# Mutating a minibinder against a PAC domain-containing protein

The target was a PAC domain-containing protein from Enterobacteriaceae, possibly a single domain of it.

Target sequence: MTDRFLITPHSTTLTYRIGEGEEITQEIPLYIVFDIISQEIVGIYGSLEEAQLKKAELEEKLKSTLRPRMR

Starting binder: SIEFLGFSKEEKRRFDLLIEIMKKRGLEPILDKLIKKGIRAITLFHIFFLYFYNRTKSKNPDLSDEEVAEMFVDKMEERGLEVSENGGVYFAS

Co-folded model of the target and the binder:
Amino acid sequence: MTDRFLITPHSTTLTYRIGEGEEITQEIPLYIVFDIISQEIVGIYGSLEEAQLKKAELEEKLKSTLRPRMR
Amino acid sequence: SIEFLGFSKEEKRRFDLLIEIMKKRGLEPILDKLIKKGIRAITLFHIFFLYFYNRTKSKNPDLSDEEVAEMFVDKMEERGLEVSENGGVYFAS
Repeated sequence: MTDRFLITPHSTTLTYRIGEGEEITQEIPLYIVFDIISQEIVGIYGSLEEAQLKKAELEEKLKSTLRPRMR
Repeated sequence: SIEFLGFSKEEKRRFDLLIEIMKKRGLEPILDKLIKKGIRAITLFHIFFLYFYNRTKSKNPDLSDEEVAEMFVDKMEERGLEVSENGGVYFAS
């Protein structure tokens, strides 16, 4: 498996009220970063760009951790 | 006061329980970050816990809601929960 971290796009509807005001409804995109090995969600983001940056960071951290340290 | 209407009564109660446990265990600075980032960050955090809850209960149906919330807080402490500039919610490690 070449990708440990998966990004899953979702859309959810947020409905809320402030005080006694009117209901507010918004569509909210979410991008879930999931670790296949641990079977755990790492994070949930509102943009694909942020999710991709986190995935790249985690994959870079894995390469640094798995490589022999020179110093 | 903000009331989230898209979550069930039980989902709201479980989230309130999580918030109570976070306060007891000294995690109010994270709550402050979420509030400062606004309703989207709070919502993503709520959804993060909802997914964690559903997956955890699926694997361990006998756990109480308090036990599941304590487990989520354990993960937050162990891995470090962070909030991104745009309101994403994630484990630092």

All structures and binding changes here reflect a model's predictions for each variant, not measurements.

## 1. Positions 48, 59 and 88

The first mutant combined F to M at position 48, K to T at 59 and G to I at 88. Binder F48 lay across target I41, V42, G43 and I44, while K59 grazed target Q39 and G88 grazed target I44, Y45 and E50.

By the model, this mutant was far less likely to bind than the starting design. It could not be placed reliably on the target, and no single mutation could be blamed.

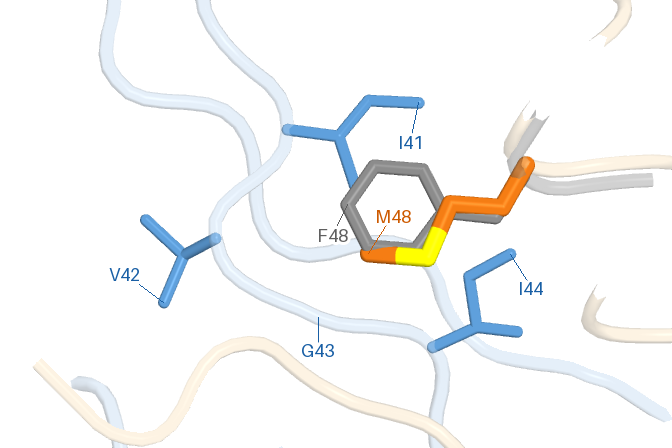
F to M at position 48 beside target I41, V42, G43 and I44, with the old side chain gray, the new one orange and target residues blue. Only one of the repeated predictions is pictured each time, with dashes for its possible hydrogen bonds; the text goes by what most predictions agree on, which may be fewer bonds.

## 2. Position 55

R to V at position 55 replaced an arginine that leaned on target F34 and hydrogen-bonded to the target's Q39 backbone. The mutation was expected to reduce affinity relative to the start. Valine only brushed Q39, probably being too short, and its side chain cannot donate a hydrogen bond.

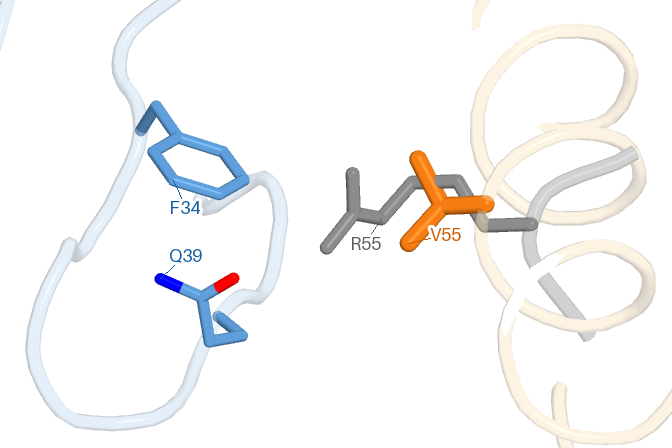
R to V at position 55, with target F34 and Q39.

## 3. Position 79

Binder R79 formed a salt bridge with target E40. R to I at position 79 was predicted to destabilize the starting complex severely. Isoleucine made no lasting target contact, and a new hydrogen bond from binder R40 to the target's G46 backbone apparently could not replace the charge pair.

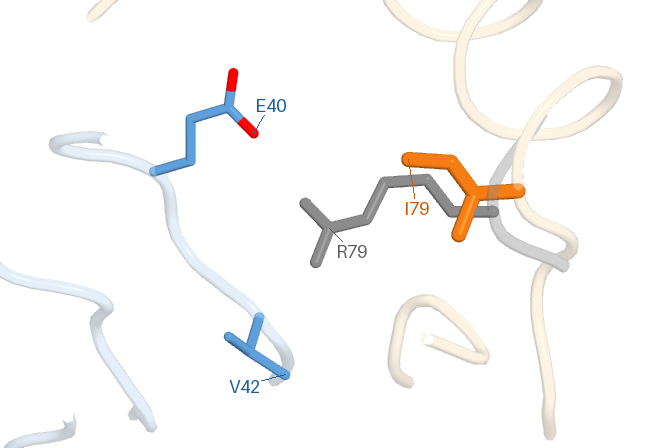
R to I at position 79, near target E40 and V42.

## 4. Position 48

Next came F to M at position 48 alone, replacing the ring over target residues 41 to 44. This was expected to enhance affinity, and the mutant became the current lead.

Methionine touched only target G43 and I44, but its neighbors rearranged. Binder Y51 left target I32 and I44 for F34 and a hydrogen bond to the Q39 backbone, while binder R55 traded target F34 for a bond to the S38 backbone. A flexible side chain may have let the helix settle better. The first mutant's predicted loss therefore probably involved its other mutations.

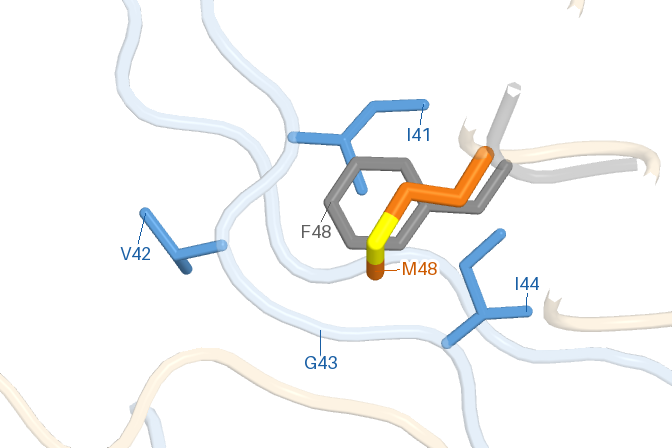
F to M at position 48, against target I41, V42, G43 and I44.

## 5. Position 39

I to E at position 39 changed a residue resting on target L14 and Y16. The model made this mutant much less likely to bind than the current lead. Glutamate scarcely reached Y16, and binder Y51 lost its hydrogen bond. A charge probably suited this largely nonpolar patch poorly.

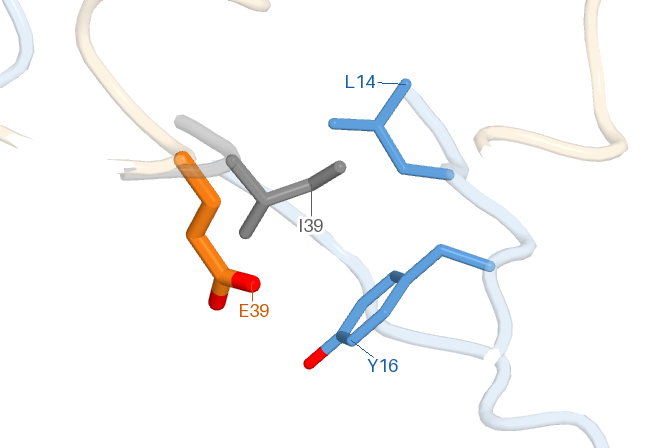
I to E at position 39, with target L14 and Y16.

## 6. Position 55

In the current lead, R55 lay against target Q39 and bonded to the S38 and Q39 backbones. R to M at position 55 was expected to reduce affinity sharply. Methionine merely grazed Q39, and binder Y51 lost its hold on target F34 and Q39. Length without hydrogen-bond donors seemed insufficient.

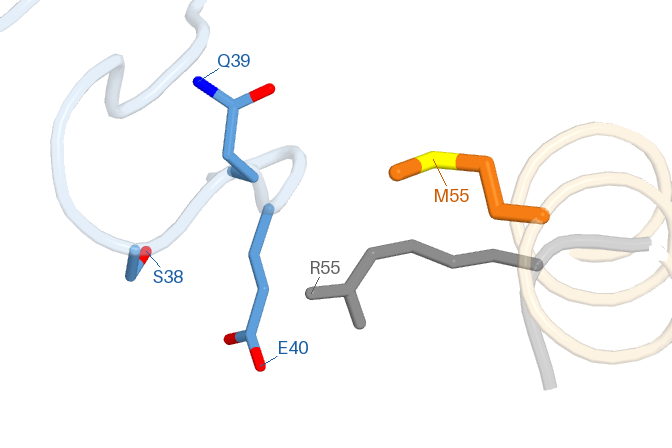
R to M at position 55, beside target S38, Q39 and E40.

## 7. Position 2

I to M at position 2 altered a strand residue touching target Y16. Predicted affinity was essentially unchanged, and the current lead stayed. Methionine kept Y16 and also reached target I18, a contact that apparently added little.

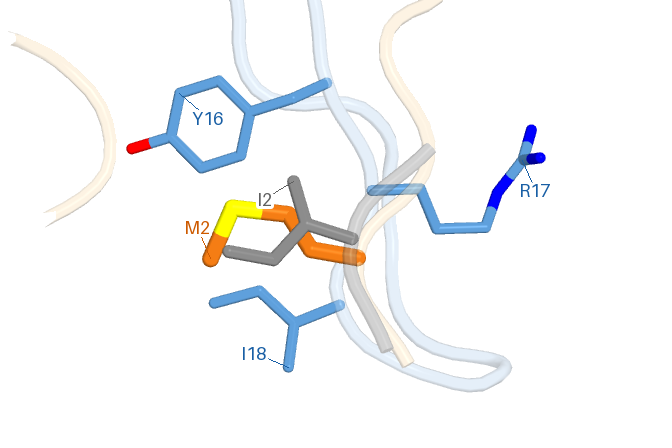
I to M at position 2, with target Y16, R17 and I18.

## 8. Positions 47, 48 and 51

This mutant carried I to V at position 47, M to Q at 48 and Y to E at 51. Binder I47 had touched target I44, M48 had covered target G43 and I44, and Y51 had contacted target F34, I41 and the Q39 backbone.

Together, the mutations were predicted to destabilize the complex greatly. No dependable binding arrangement emerged. Making this helix face more polar plausibly spoiled its match to a hydrophobic surface, though the individual effects could not be separated.

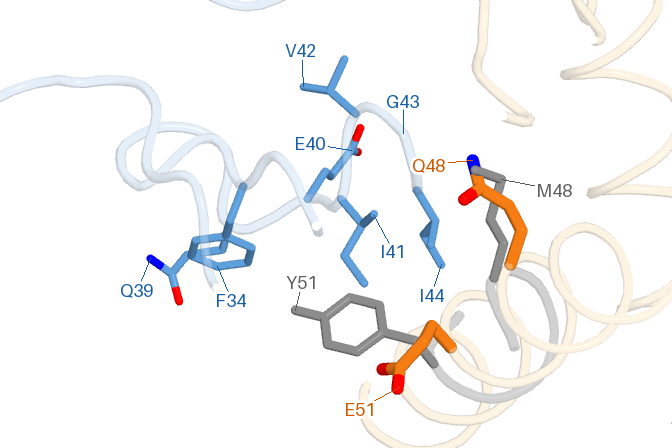
M to Q at position 48 and Y to E at 51, with target F34 and Q39 through I44.

## 9. Positions 40, 75 and 89

R to W at position 40 came with K to Y at 75 and V to A at 89. The old residues had, respectively, touched target I28, formed a salt bridge with target E40 and paired backbones with target I44.

A large drop in affinity was predicted. Tryptophan reached target I28 and P29, alanine kept the backbone bond, and tyrosine hydrogen-bonded to target E40. Losing the salt bridge may have mattered, but binder Y51 and R55 also lost contacts, and no mutation was isolated.

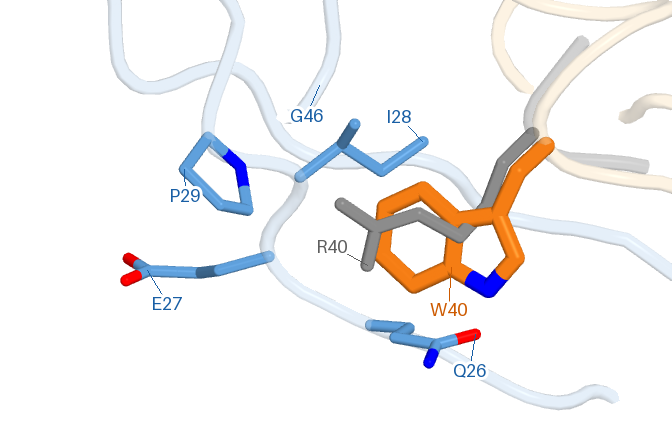
R to W at position 40, near target Q26, E27, I28, P29 and G46.

## 10. Position 55

R to Y at position 55 put a ring in place of the arginine bonded to the target's S38 and Q39 backbones. Binding became far less likely, by the model. Tyrosine rested on Q39 but made neither bond, and binder Y51 lost its own. All three replacements thus suggested that arginine's hydrogen bonding mattered here.

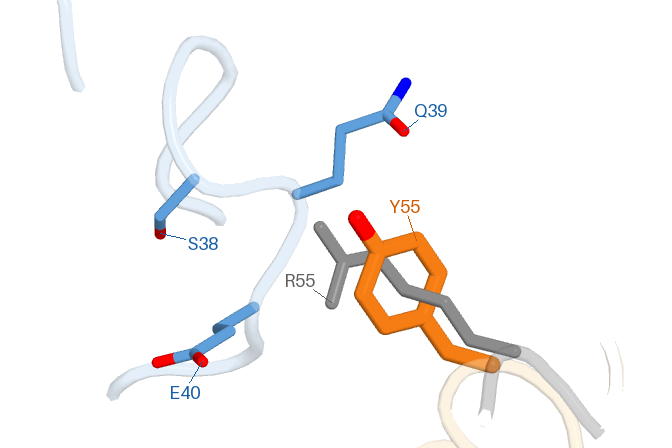
R to Y at position 55, with target S38, Q39 and E40.

## 11. Position 51

Binder Y51 sat against target F34 and I41 and bonded to the Q39 backbone. Y to M at position 51 was expected to reduce affinity. Methionine contacted target I32 and I41 without that bond, and binder R55 released target S38, suggesting that the two binder positions supported each other.

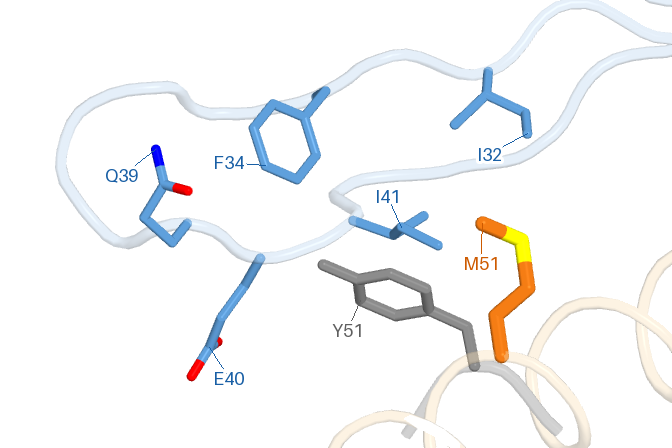
Y to M at position 51, among target I32, F34, Q39, E40 and I41.

## 12. Position 44

L to V at position 44 shortened a side chain nestled against target L30, I44 and Y45. The predicted result was a much less stable complex. Valine reached only target I44, presumably leaving this hydrophobic patch underfilled.

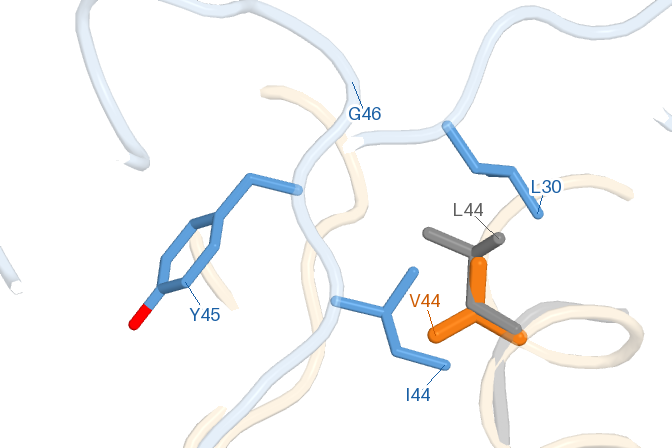
L to V at position 44, with target L30, I44, Y45 and G46.

## 13. Positions 3, 51 and 79

Here E to K at position 3 joined Y to F at 51 and R to P at 79. Binder E3 had held target R17 by backbone pairing and a salt bridge, Y51 had engaged target F34, I41 and Q39, and R79 had paired with target E40.

The mutant was far less likely to bind, according to the model, which found no convincing placement for it. Removing two salt bridges, deleting a hydroxyl and putting proline in a helix could each have contributed.

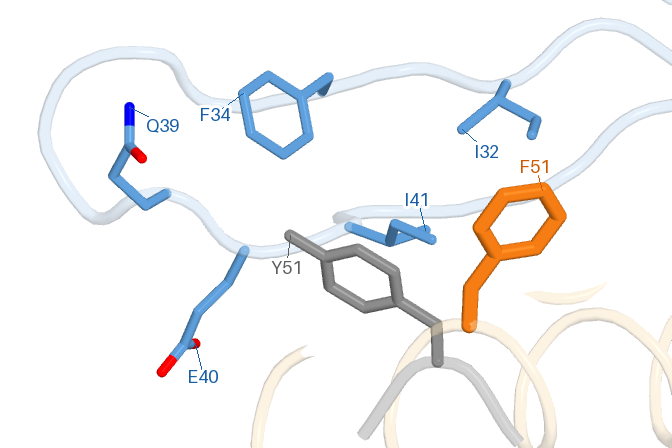
Y to F at position 51, with target I32, F34, Q39, E40 and I41.

## 14. Position 44

L to F at position 44 enlarged the residue facing target L30, I44 and Y45. It was predicted to stabilize the complex and joined M48 in the current lead. The ring kept those contacts and added target I28 and G46, although binder M48 left target G43. Taken with the valine result, this suggested that the patch rewarded fuller coverage.

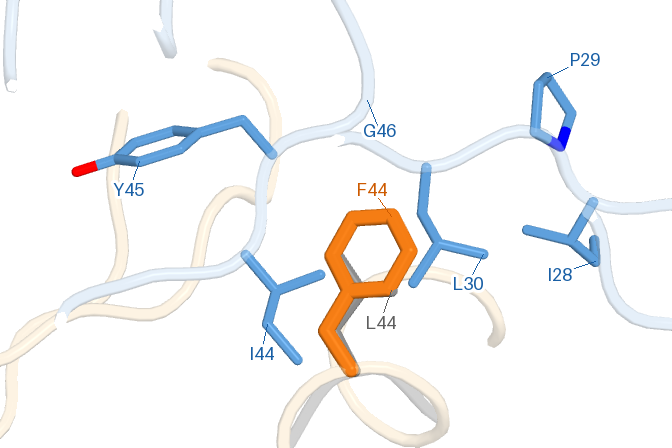
L to F at position 44, against target I28, P29, L30, I44, Y45 and G46.

## 15. Position 75

K to R at position 75 exchanged a salt-bridge partner of target E40. Expected affinity held level, so the current lead kept lysine. Arginine made the same bridge, implying that either positive side chain could serve.

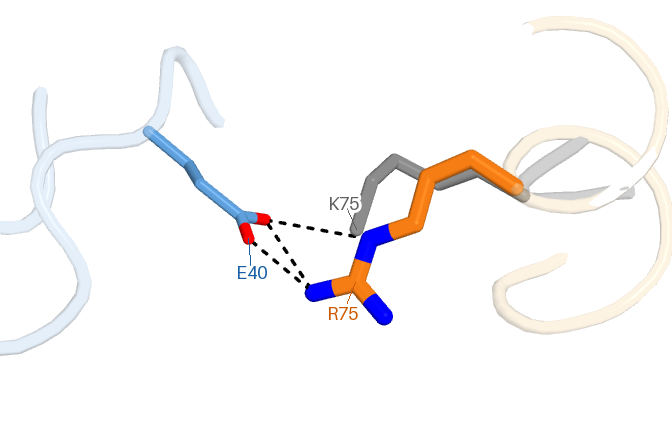
K to R at position 75, with target E40.

## 16. Position 44

F to Y at position 44 added a hydroxyl to the ring covering target I28, L30, I44, Y45 and G46. By the model, binding was about as likely as before, and phenylalanine stayed. Tyrosine retained those contacts and bonded to the target's P29 backbone, perhaps only repaying the cost of taking its hydroxyl out of water.

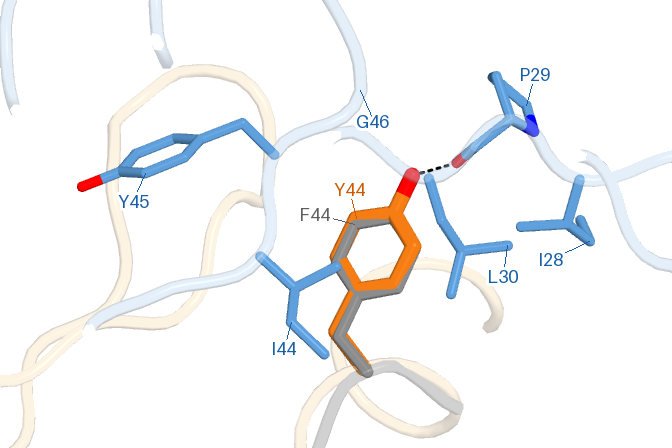
F to Y at position 44, with target I28, P29, L30, I44, Y45 and G46.

## 17. Positions 7, 39 and 75

This mutant combined F to W at position 7, I to P at 39 and K to R at 75. Binder F7 had skimmed target L14, I39 had rested on target L14 and Y16, and K75 had paired with target E40.

The combination was expected to enhance affinity, and all three mutations entered the current lead. Tryptophan made no persistent target contact, proline kept only Y16, and arginine preserved the bridge. Binder N86 replaced S84 in bonding to target E50, and binder F44 left target I28. These contacts did not explain the gain.

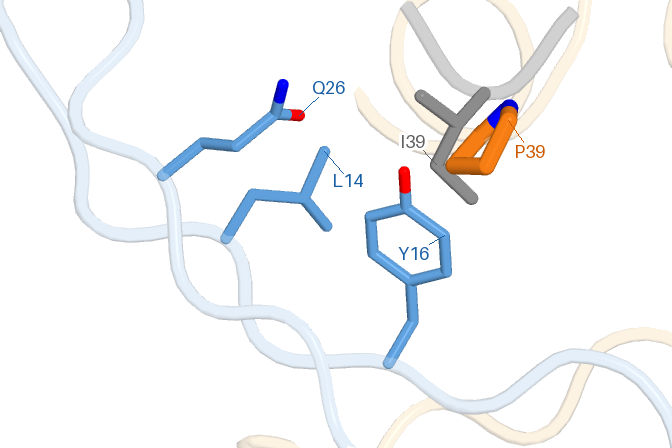
I to P at position 39, near target L14, Y16 and Q26.

## 18. Position 75

R to K at position 75 reverted the arginine paired with target E40. Predicted stability hardly moved, and the current lead kept arginine. Lysine formed the bridge too, so the preceding gain probably came from binder W7, P39 or both.

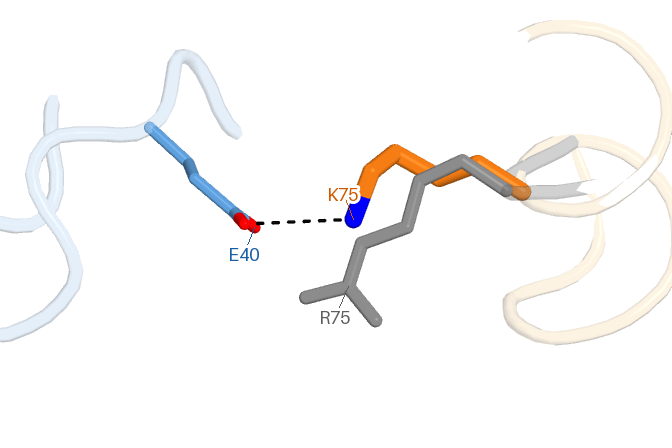
R to K at position 75, with target E40.

## The final design and what the target favored

Mutant 17 was the best overall and, by the model, far more likely to bind than the start. It carried the new residues W7, P39, F44, M48 and R75.

Final binder: SIEFLGWSKEEKRRFDLLIEIMKKRGLEPILDKLIKKGPRAITFFHIMFLYFYNRTKSKNPDLSDEEVAEMFVDRMEERGLEVSENGGVYFAS

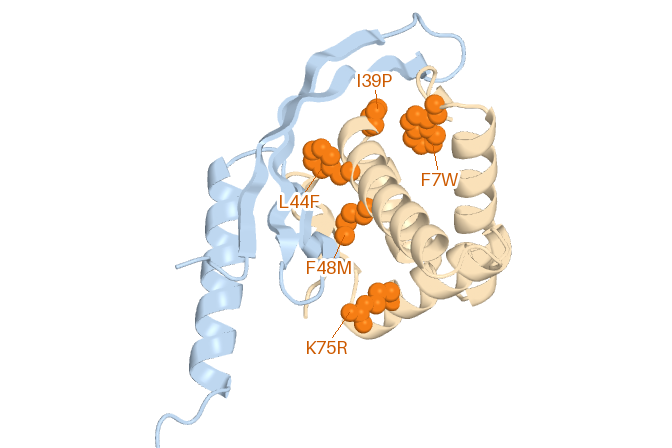
The whole final complex, with the target pale blue, the binder pale orange and side chains that differ from the start as orange spheres.

Backbone pairing anchored both ends of the modelled binder: S1, E3 and L5 bonded to target G19, R17 and T15, while V89 and F91 bonded to target I44 and V42.

Between these anchors, the predictions favored a helix with an aromatic ring at binder position 44, covering target L30, I44, Y45 and G46, and methionine over phenylalanine at 48. They preferred tyrosine at 51 and arginine at 55, both hydrogen-bonding to the target backbone around S38 and Q39. Opposite target E40, they favored positive charges: arginine at 79 and either lysine or arginine at 75. Position 39, against target Y16, accommodated nonpolar isoleucine or, alongside W7, proline.

The predictions argued against shrinking binder position 44, placing an acid at 39, making the 47, 48 and 51 face more polar, or giving up the hydrogen bonds at 51 and 55 or the salt bridge at 79.